Changes to a nanobody against a PepSY domain-containing protein

Target, a PepSY domain-containing protein: MKTLTALFTAAVLPLTAGLAQADVRIDQIPQLVKEGKIKSLESMNAEALKLHPGATITDTDLDNHFNGYEYEVELKTADGKEFDVDFDATTGKVLSNKQDT

Starting nanobody binder, numbered sequentially: QLQLVESGGGLVQAGGSMRLSCAASGFTSNLRNGWHRQAPGKQRELVAKILGEDTSYDDSVKGRFTISRDNTKNTVYLQMNSLKVEDTAVYYCAAVVRRRHGSVLYWGQGTQVTVSS

Folding the sequences together gives this model.
Amino acid sequence: MKTLTALFTAAVLPLTAGLAQADVRIDQIPQLVKEGKIKSLESMNAEALKLHPGATITDTDLDNHFNGYEYEVELKTADGKEFDVDFDATTGKVLSNKQDT
Amino acid sequence: QLQLVESGGGLVQAGGSMRLSCAASGFTSNLRNGWHRQAPGKQRELVAKILGEDTSYDDSVKGRFTISRDNTKNTVYLQMNSLKVEDTAVYYCAAVVRRRHGSVLYWGQGTQVTVSS
Repeated sequence: MKTLTALFTAAVLPLTAGLAQADVRIDQIPQLVKEGKIKSLESMNAEALKLHPGATITDTDLDNHFNGYEYEVELKTADGKEFDVDFDATTGKVLSNKQDT
Repeated sequence: QLQLVESGGGLVQAGGSMRLSCAASGFTSNLRNGWHRQAPGKQRELVAKILGEDTSYDDSVKGRFTISRDNTKNTVYLQMNSLKVEDTAVYYCAAVVRRRHGSVLYWGQGTQVTVSS
């Protein structure tokens, strides 16, 4: 009797250099919040503004990579300094708060 | 254009230690870094990630592995202690480059780590 060794060639690809991951589309965000996968953007925006009182939020971006969601808030102060605040979007924790140059 | 080159892999006895390095060249600002591994017959899995000073680890390596970054050398390290046969895999360095209109994920070619009993 032959033992059938099913060669499952792992069709799970070795990952190749340069594979791009897309930003989270804006229309997907309400469902992510509803499912509890991320905190509300408003709460993270408020936290970023608390860290930089008087600043203006100039850009925001939500990414999905490394098994998680990262939310970045870019701010500009009245004297023209720019800051990046990165959040773990699942927990709302500040991951970094750095001046952008 | 970002290139990632892993080094430091090889054969090591169980209970031993090994340090992997991942040197980044090309466009290197604002990187988010991670290490993944793929054991024979398994899917690639995230082992560790670092953003700024914040680190996160898979439960299977917590307390044994440490990810770190030297920004002056654009190099990310994975210190692996108390190695087990189960840690045998190809280890891949990964980086996400943050851009204004999307993030791009880059992979290195991988380095083999073999833990013998």

All structures and binding outcomes here are computed predictions, not measurements.

1. Binder Arg32 forms salt bridges with target Glu70 and Asp86 and rests on His65. Binder Val96 contacts target His65 and Phe66, and binder Asn33 grazes the latter. Do p.Arg32His, p.Asn33Val and p.Val96Gln make a stronger binder? Result: No, a weaker one is predicted, so the start remains the parent sequence. No reliable pose emerges; lost charge pairing and a polar group beside target Phe66 may both contribute.

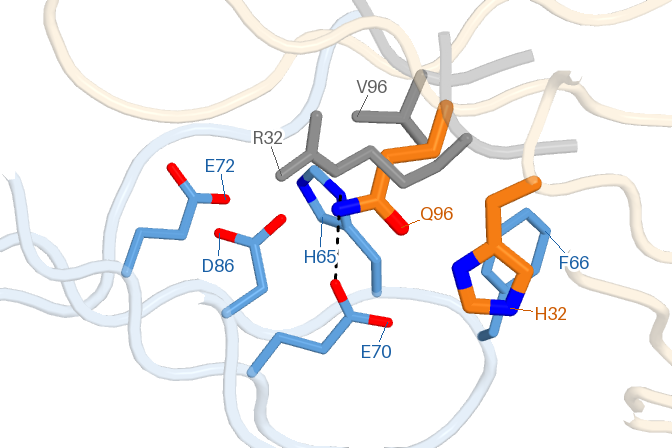
Changes p.Arg32His and p.Val96Gln near target His65, Phe66, Glu70 and Asp86, with old side chains gray, new ones orange and target residues blue. The close-ups each come from a single predicted structure, whose polar contacts are dashed; a bond that most other predictions lack is treated as absent in the text.

2. Binder Gly34, His101 and Val104 lightly touch target Phe66, Asp23 and Ala20, respectively. Verdict on p.Gly34Leu, p.His101Asp and p.Val104Phe? Result: Predicted to be detrimental, and not kept. The binding geometry is uncertain, but leucine may crowd target Phe66 and aspartate may repel target Asp23.

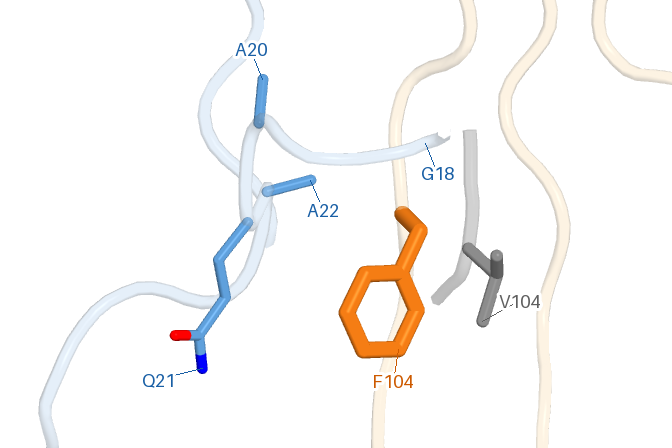
Change p.Val104Phe near target Gly18, Ala20, Gln21 and Ala22.

3. Binder Val96 lies against target His65 and Phe66, binder Ser103 hydrogen-bonds to target Asp23 and Asp63, and binder Val104 grazes target Ala20. Is it true, as my colleague thinks, that p.Val96Ile, p.Ser103Thr and p.Val104Phe weaken binding? Result: No, predicted binding is comparable, and the parent sequence stays. Isoleucine keeps valine's contacts, and phenylalanine reaches target Leu19. Threonine retains the bond to target Asp63, loses Asp23 and meets Ala22, suggesting a roughly even exchange.

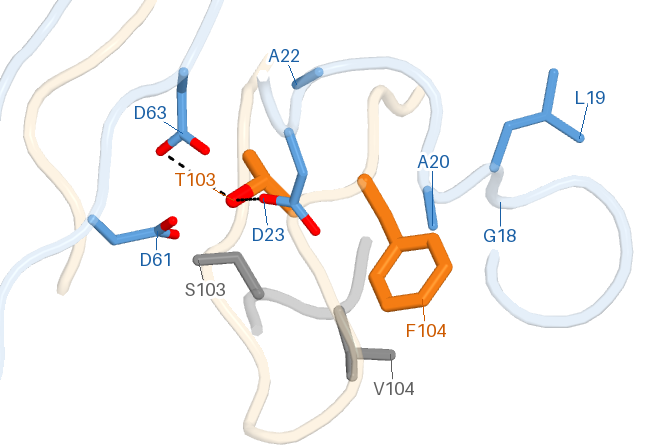
Changes p.Ser103Thr and p.Val104Phe near target Leu19, Ala22, Asp23 and Asp63.

4. Binder Gly34, in CDR1, only brushes target Phe66. Would p.Gly34Met bind less well than the parent sequence? Result: Yes, far less well in the prediction, and it is dropped. With no dependable structure the reason is an inference: there is probably no room for a long side chain beside that ring.

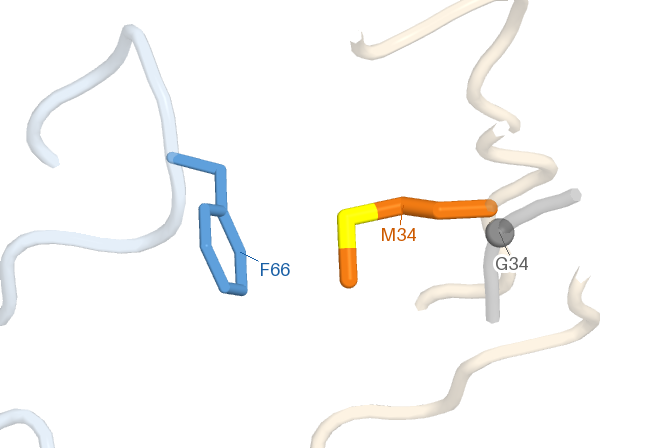
Change p.Gly34Met beside target Phe66.

5. Binder Val96 contacts target His65 and Phe66, while binder Gly34, Arg100 and Gly102 skim target Phe66, Asp59 and Asp23, respectively. Would a candidate with p.Gly34Leu, p.Val96Phe, p.Arg100Ser and p.Gly102Leu outcompete the parent sequence? Result: No, it is expected to lose heavily and is discarded. It cannot be placed reliably; added bulk around target Phe66 is one possible cause.

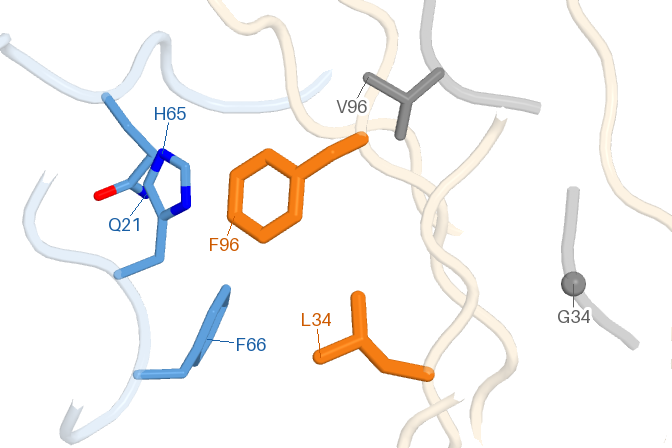
Changes p.Val96Phe and p.Gly34Leu near target Gln21, His65 and Phe66.

6. Binder Leu105, in CDR3, leans on target Phe66. Is the p.Leu105Lys candidate a stronger binder than the parent sequence? Result: No, it is predicted to be equivalent and is not adopted. In a shifted pose, lysine contacts target His65 and Phe66 and hydrogen-bonds to the backbones of target Leu19 and His65. Its long hydrocarbon stem may stand in for leucine.

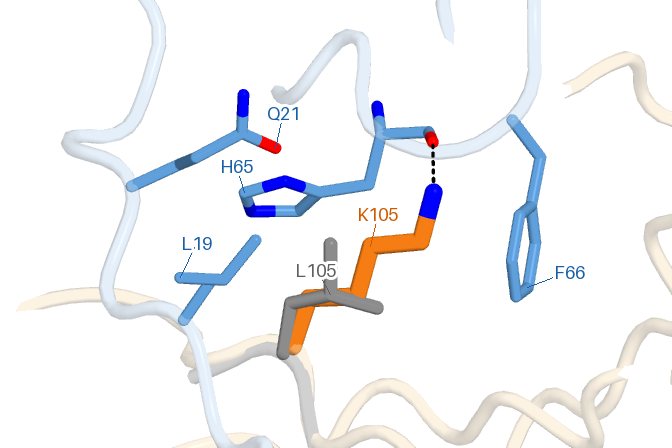
Change p.Leu105Lys near target Leu19, His65 and Phe66, with the old binder overlaid on the new pose.

7. Binder Ala94 and Leu105 sit against target Phe66, which binder Ala95 scarcely reaches. Verdict on p.Ala94Met, p.Ala95Gly and p.Leu105Tyr? Result: Strongly detrimental as computed, and rejected. No trustworthy complex emerges. Larger side chains may crowd the ring, or glycine may loosen the base of CDR3.

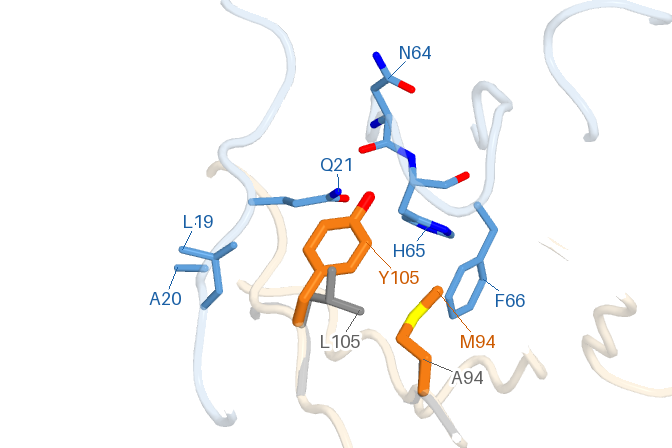
Changes p.Leu105Tyr and p.Ala94Met near target Leu19, His65 and Phe66, with the candidate overlaid on the earlier pose.

8. Binder Lys49 contacts target Phe66 and hydrogen-bonds to its backbone. Binder Ala94 and, faintly, Ala95 also touch that residue, while binder Val104 grazes target Ala20. Do p.Lys49Gln, p.Ala94Ile, p.Ala95Trp and p.Val104Ile weaken binding, as my colleague thinks? Result: No, modelled binding is comparable, and the parent sequence stays. The pose shifts, leaving the first three positions without steady contacts. New packing may compensate: binder Ile104 meets target Leu19, and binder Arg44 meets target Phe66.

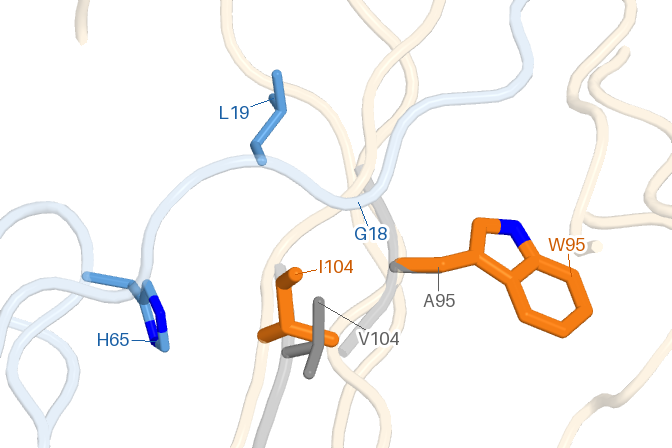
Changes p.Val104Ile and p.Ala95Trp near target Gly18, Leu19 and His65, with the old binder overlaid on the new pose.

9. Binder Lys49 and, marginally, Asn33 touch target Phe66; binder Asp54 and Arg98 form salt bridges with target Lys93 and Glu72, respectively. Would a candidate with p.Asn33Val, p.Lys49Trp, p.Asp54Trp and p.Arg98Lys bind less well? Result: Yes, it is predicted to, and is set aside. Its placement is unresolved, but bulky tryptophans may be poor substitutes for charged residues making polar contacts.

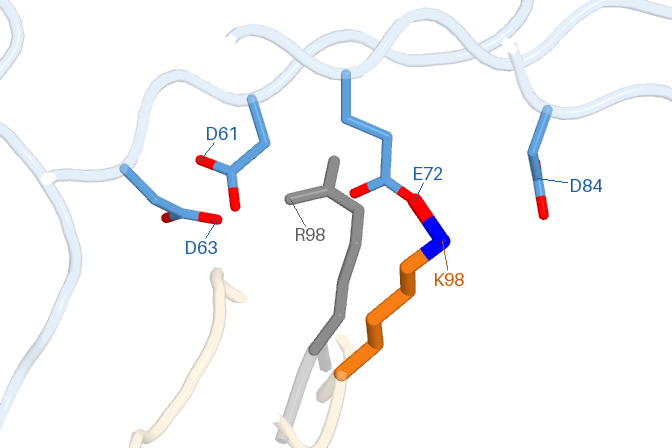
Change p.Arg98Lys near target Asp61, Asp63, Glu72 and Asp84.

10. Binder Asp54 and Arg98 pair with target Lys93 and Glu72, binder Val96 contacts target His65 and Phe66, and binder Arg100 brushes target Asp59. Would a candidate with p.Asp54Trp, p.Val96Thr, p.Arg98Tyr and p.Arg100His outcompete the parent sequence? Result: No, it is expected to lose and is not kept. No clear pose emerges; removing two arginines plausibly reduces attraction to this acidic surface.

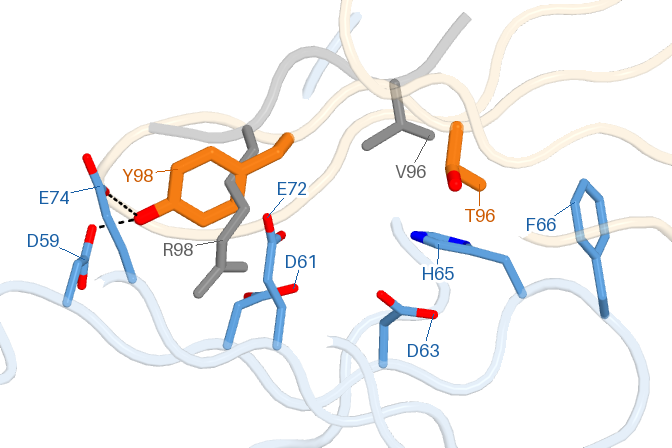
Changes p.Arg98Tyr and p.Val96Thr near target Asp61, Asp63, His65, Phe66 and Glu72.

11. Binder Asp54, in CDR2, pairs with target Lys93 and touches Leu95. Binder Arg99 has no steady partner, and binder Arg100 skims target Asp59. Do p.Asp54His, p.Arg99Leu and p.Arg100Lys make a stronger binder? Result: Yes, stronger by prediction, and this becomes the parent sequence. Histidine trades the salt bridge for a hydrogen bond to the backbone of target Leu95, while the other two gain no contacts. Binder Arg32 switches from target Asp86 to Asp63. Gripping the strand's backbone may help, though no change is tested alone.

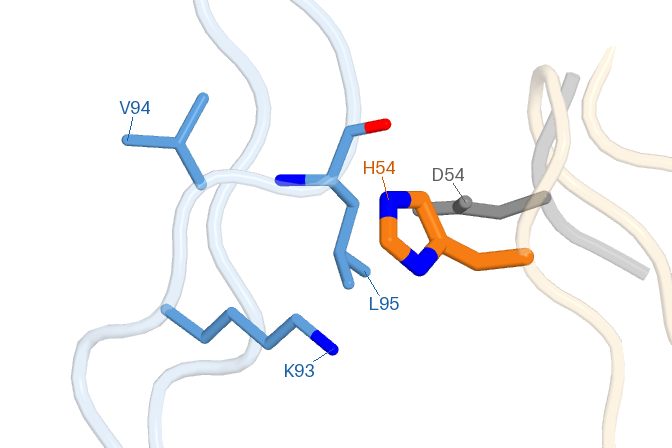
Change p.Asp54His near target Lys93, Val94 and Leu95.

12. Binder Arg32 now pairs with target Asp63 and Glu70, and binder Ser103 hydrogen-bonds to target Asp23, Asp63 and His65. Binder Leu105 contacts target His65 and Phe66, and binder Gly34 grazes the latter. Verdict on p.Arg32Tyr, p.Gly34Ser, p.Ser103Asn and p.Leu105Trp? Result: Predicted to be severely detrimental, and discarded. Without a credible pose, lost salt bridges and crowding of target Phe66 remain only possible explanations.

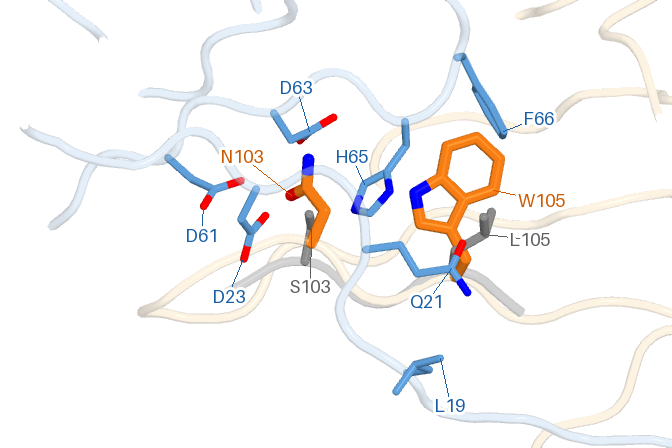
Changes p.Leu105Trp and p.Ser103Asn near target Asp23, Asp63, His65 and Phe66, with the candidate overlaid on the earlier pose.

13. Binder Leu51 rests on target Asp86, Leu95 and Ser96, and binder Leu105 on target His65 and Phe66; binder Gly52 and Thr55 lack steady contacts. Is it true, as my colleague thinks, that p.Leu51Phe, p.Gly52Leu, p.Thr55Ile and p.Leu105Lys weaken binding? Result: No, predicted binding is stronger, and all four carry forward. Phenylalanine lies against target Leu95 and Ser96, which the new leucine brushes; isoleucine has no steady partner. Lysine bonds backbone to backbone with target Leu19. Since p.Leu105Lys alone is neutral in the starting design, fuller CDR2 packing may contribute, as may new salt bridges elsewhere.

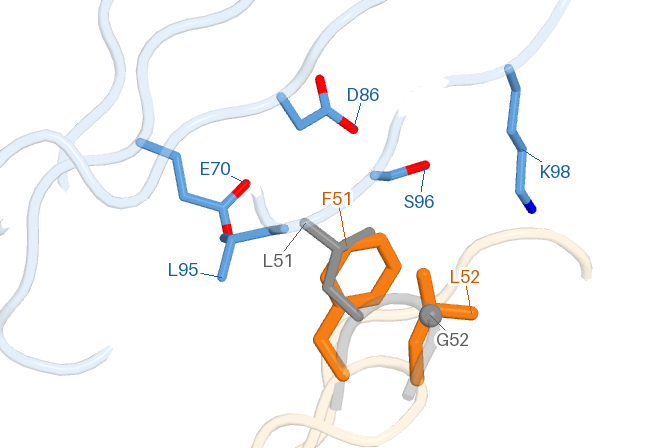
Changes p.Leu51Phe and p.Gly52Leu near target Asp86, Leu95 and Ser96.

14. Binder Lys105 shares a backbone hydrogen bond with target Leu19. Would p.Lys105Glu bind less well than the parent sequence? Result: Yes, less well as modelled, so lysine stays. Glutamate keeps that bond and adds contacts with target Gln21, His65 and Phe66, but binder Leu46 loses target Phe66 and Asn67. That loss, or negative charge facing an acidic target, may outweigh the additions.

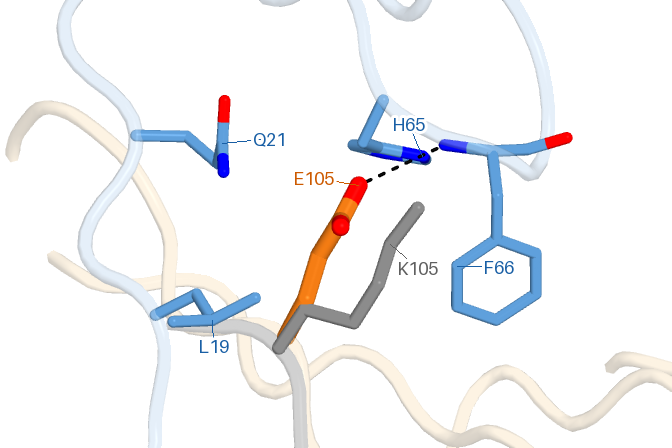
Change p.Lys105Glu near target Leu19, Gln21, His65 and Phe66.

15. Binder Asn30, in CDR1, just reaches target Lys98. Would p.Asn30Asp outcompete the parent sequence? Result: Yes, it is predicted to, and the change is kept. Aspartate forms a salt bridge with target Lys98, probably helping by adding a complementary charge at almost the same size.

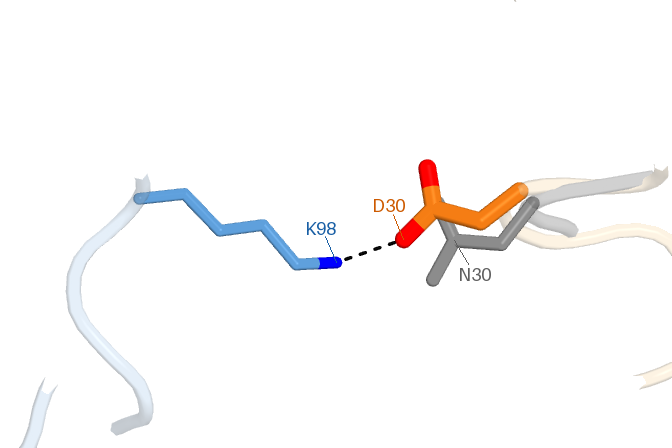
Change p.Asn30Asp beside target Lys98.

16. Binder Lys49 holds target Phe66, and binder Phe51 covers target Leu95 and Ser96. Binder Lys100 forms salt bridges with target Asp59 and Glu74, and binder Val104 touches target Gly18. Do p.Lys49Ala, p.Phe51Ser, p.Lys100Tyr and p.Val104Ala make a stronger binder? Result: No, a far weaker one is predicted, and the parent sequence stays. No convincing pose remains, perhaps because packing and charge pairing are removed together.

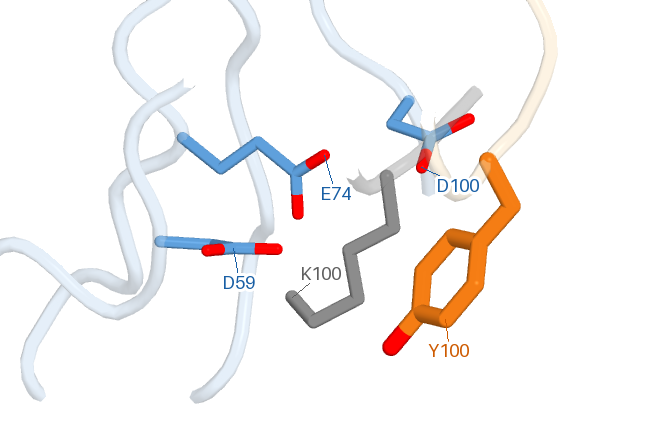
Change p.Lys100Tyr near target Asp59, Glu74 and Asp100.

The best design overall is candidate 15: QLQLVESGGGLVQAGGSMRLSCAASGFTSDLRNGWHRQAPGKQRELVAKIFLEHISYDDSVKGRFTISRDNTKNTVYLQMNSLKVEDTAVYYCAAVVRLKHGSVKYWGQGTQVTVSS

It carries p.Asn30Asp, p.Leu51Phe, p.Gly52Leu, p.Asp54His, p.Thr55Ile, p.Arg99Leu, p.Arg100Lys and p.Leu105Lys. It is predicted to bind far better than the start, with moderate confidence in the modelled interface.

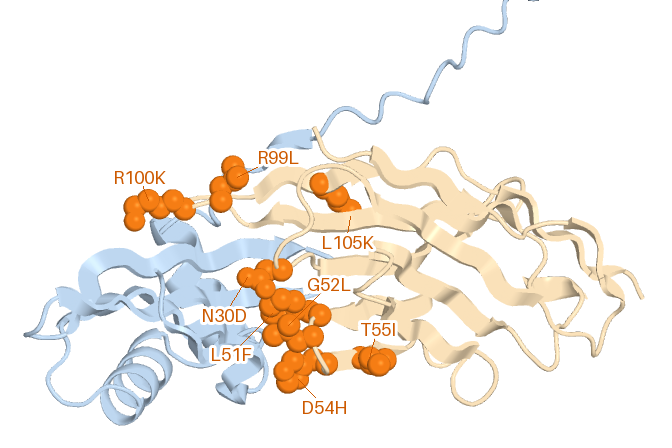
The final complex, with the target pale blue, the binder pale orange and side chains that differ from the start as orange spheres.

What does this target want from a binder? The predictions favor enclosing target Phe66 with binder His36, Leu46, Lys49, Ala94 and Val96, while binder position 34 stays glycine. They favor positive side chains at binder positions 32, 98 and 100, facing target Asp59, Asp61, Asp63, Glu70, Glu74 and Asp86, but aspartate at binder position 30, opposite target Lys98. Ring-bearing binder Phe51 and His54 appear to suit the strand around target Leu95, though both arrive alongside other changes, and a small hydroxyl side chain at binder position 103 suits target Asp63. On the binder, the predictions argue against bulk at position 34, glutamate at 105 and, less certainly, replacing the positive charges that face the target's acidic strands.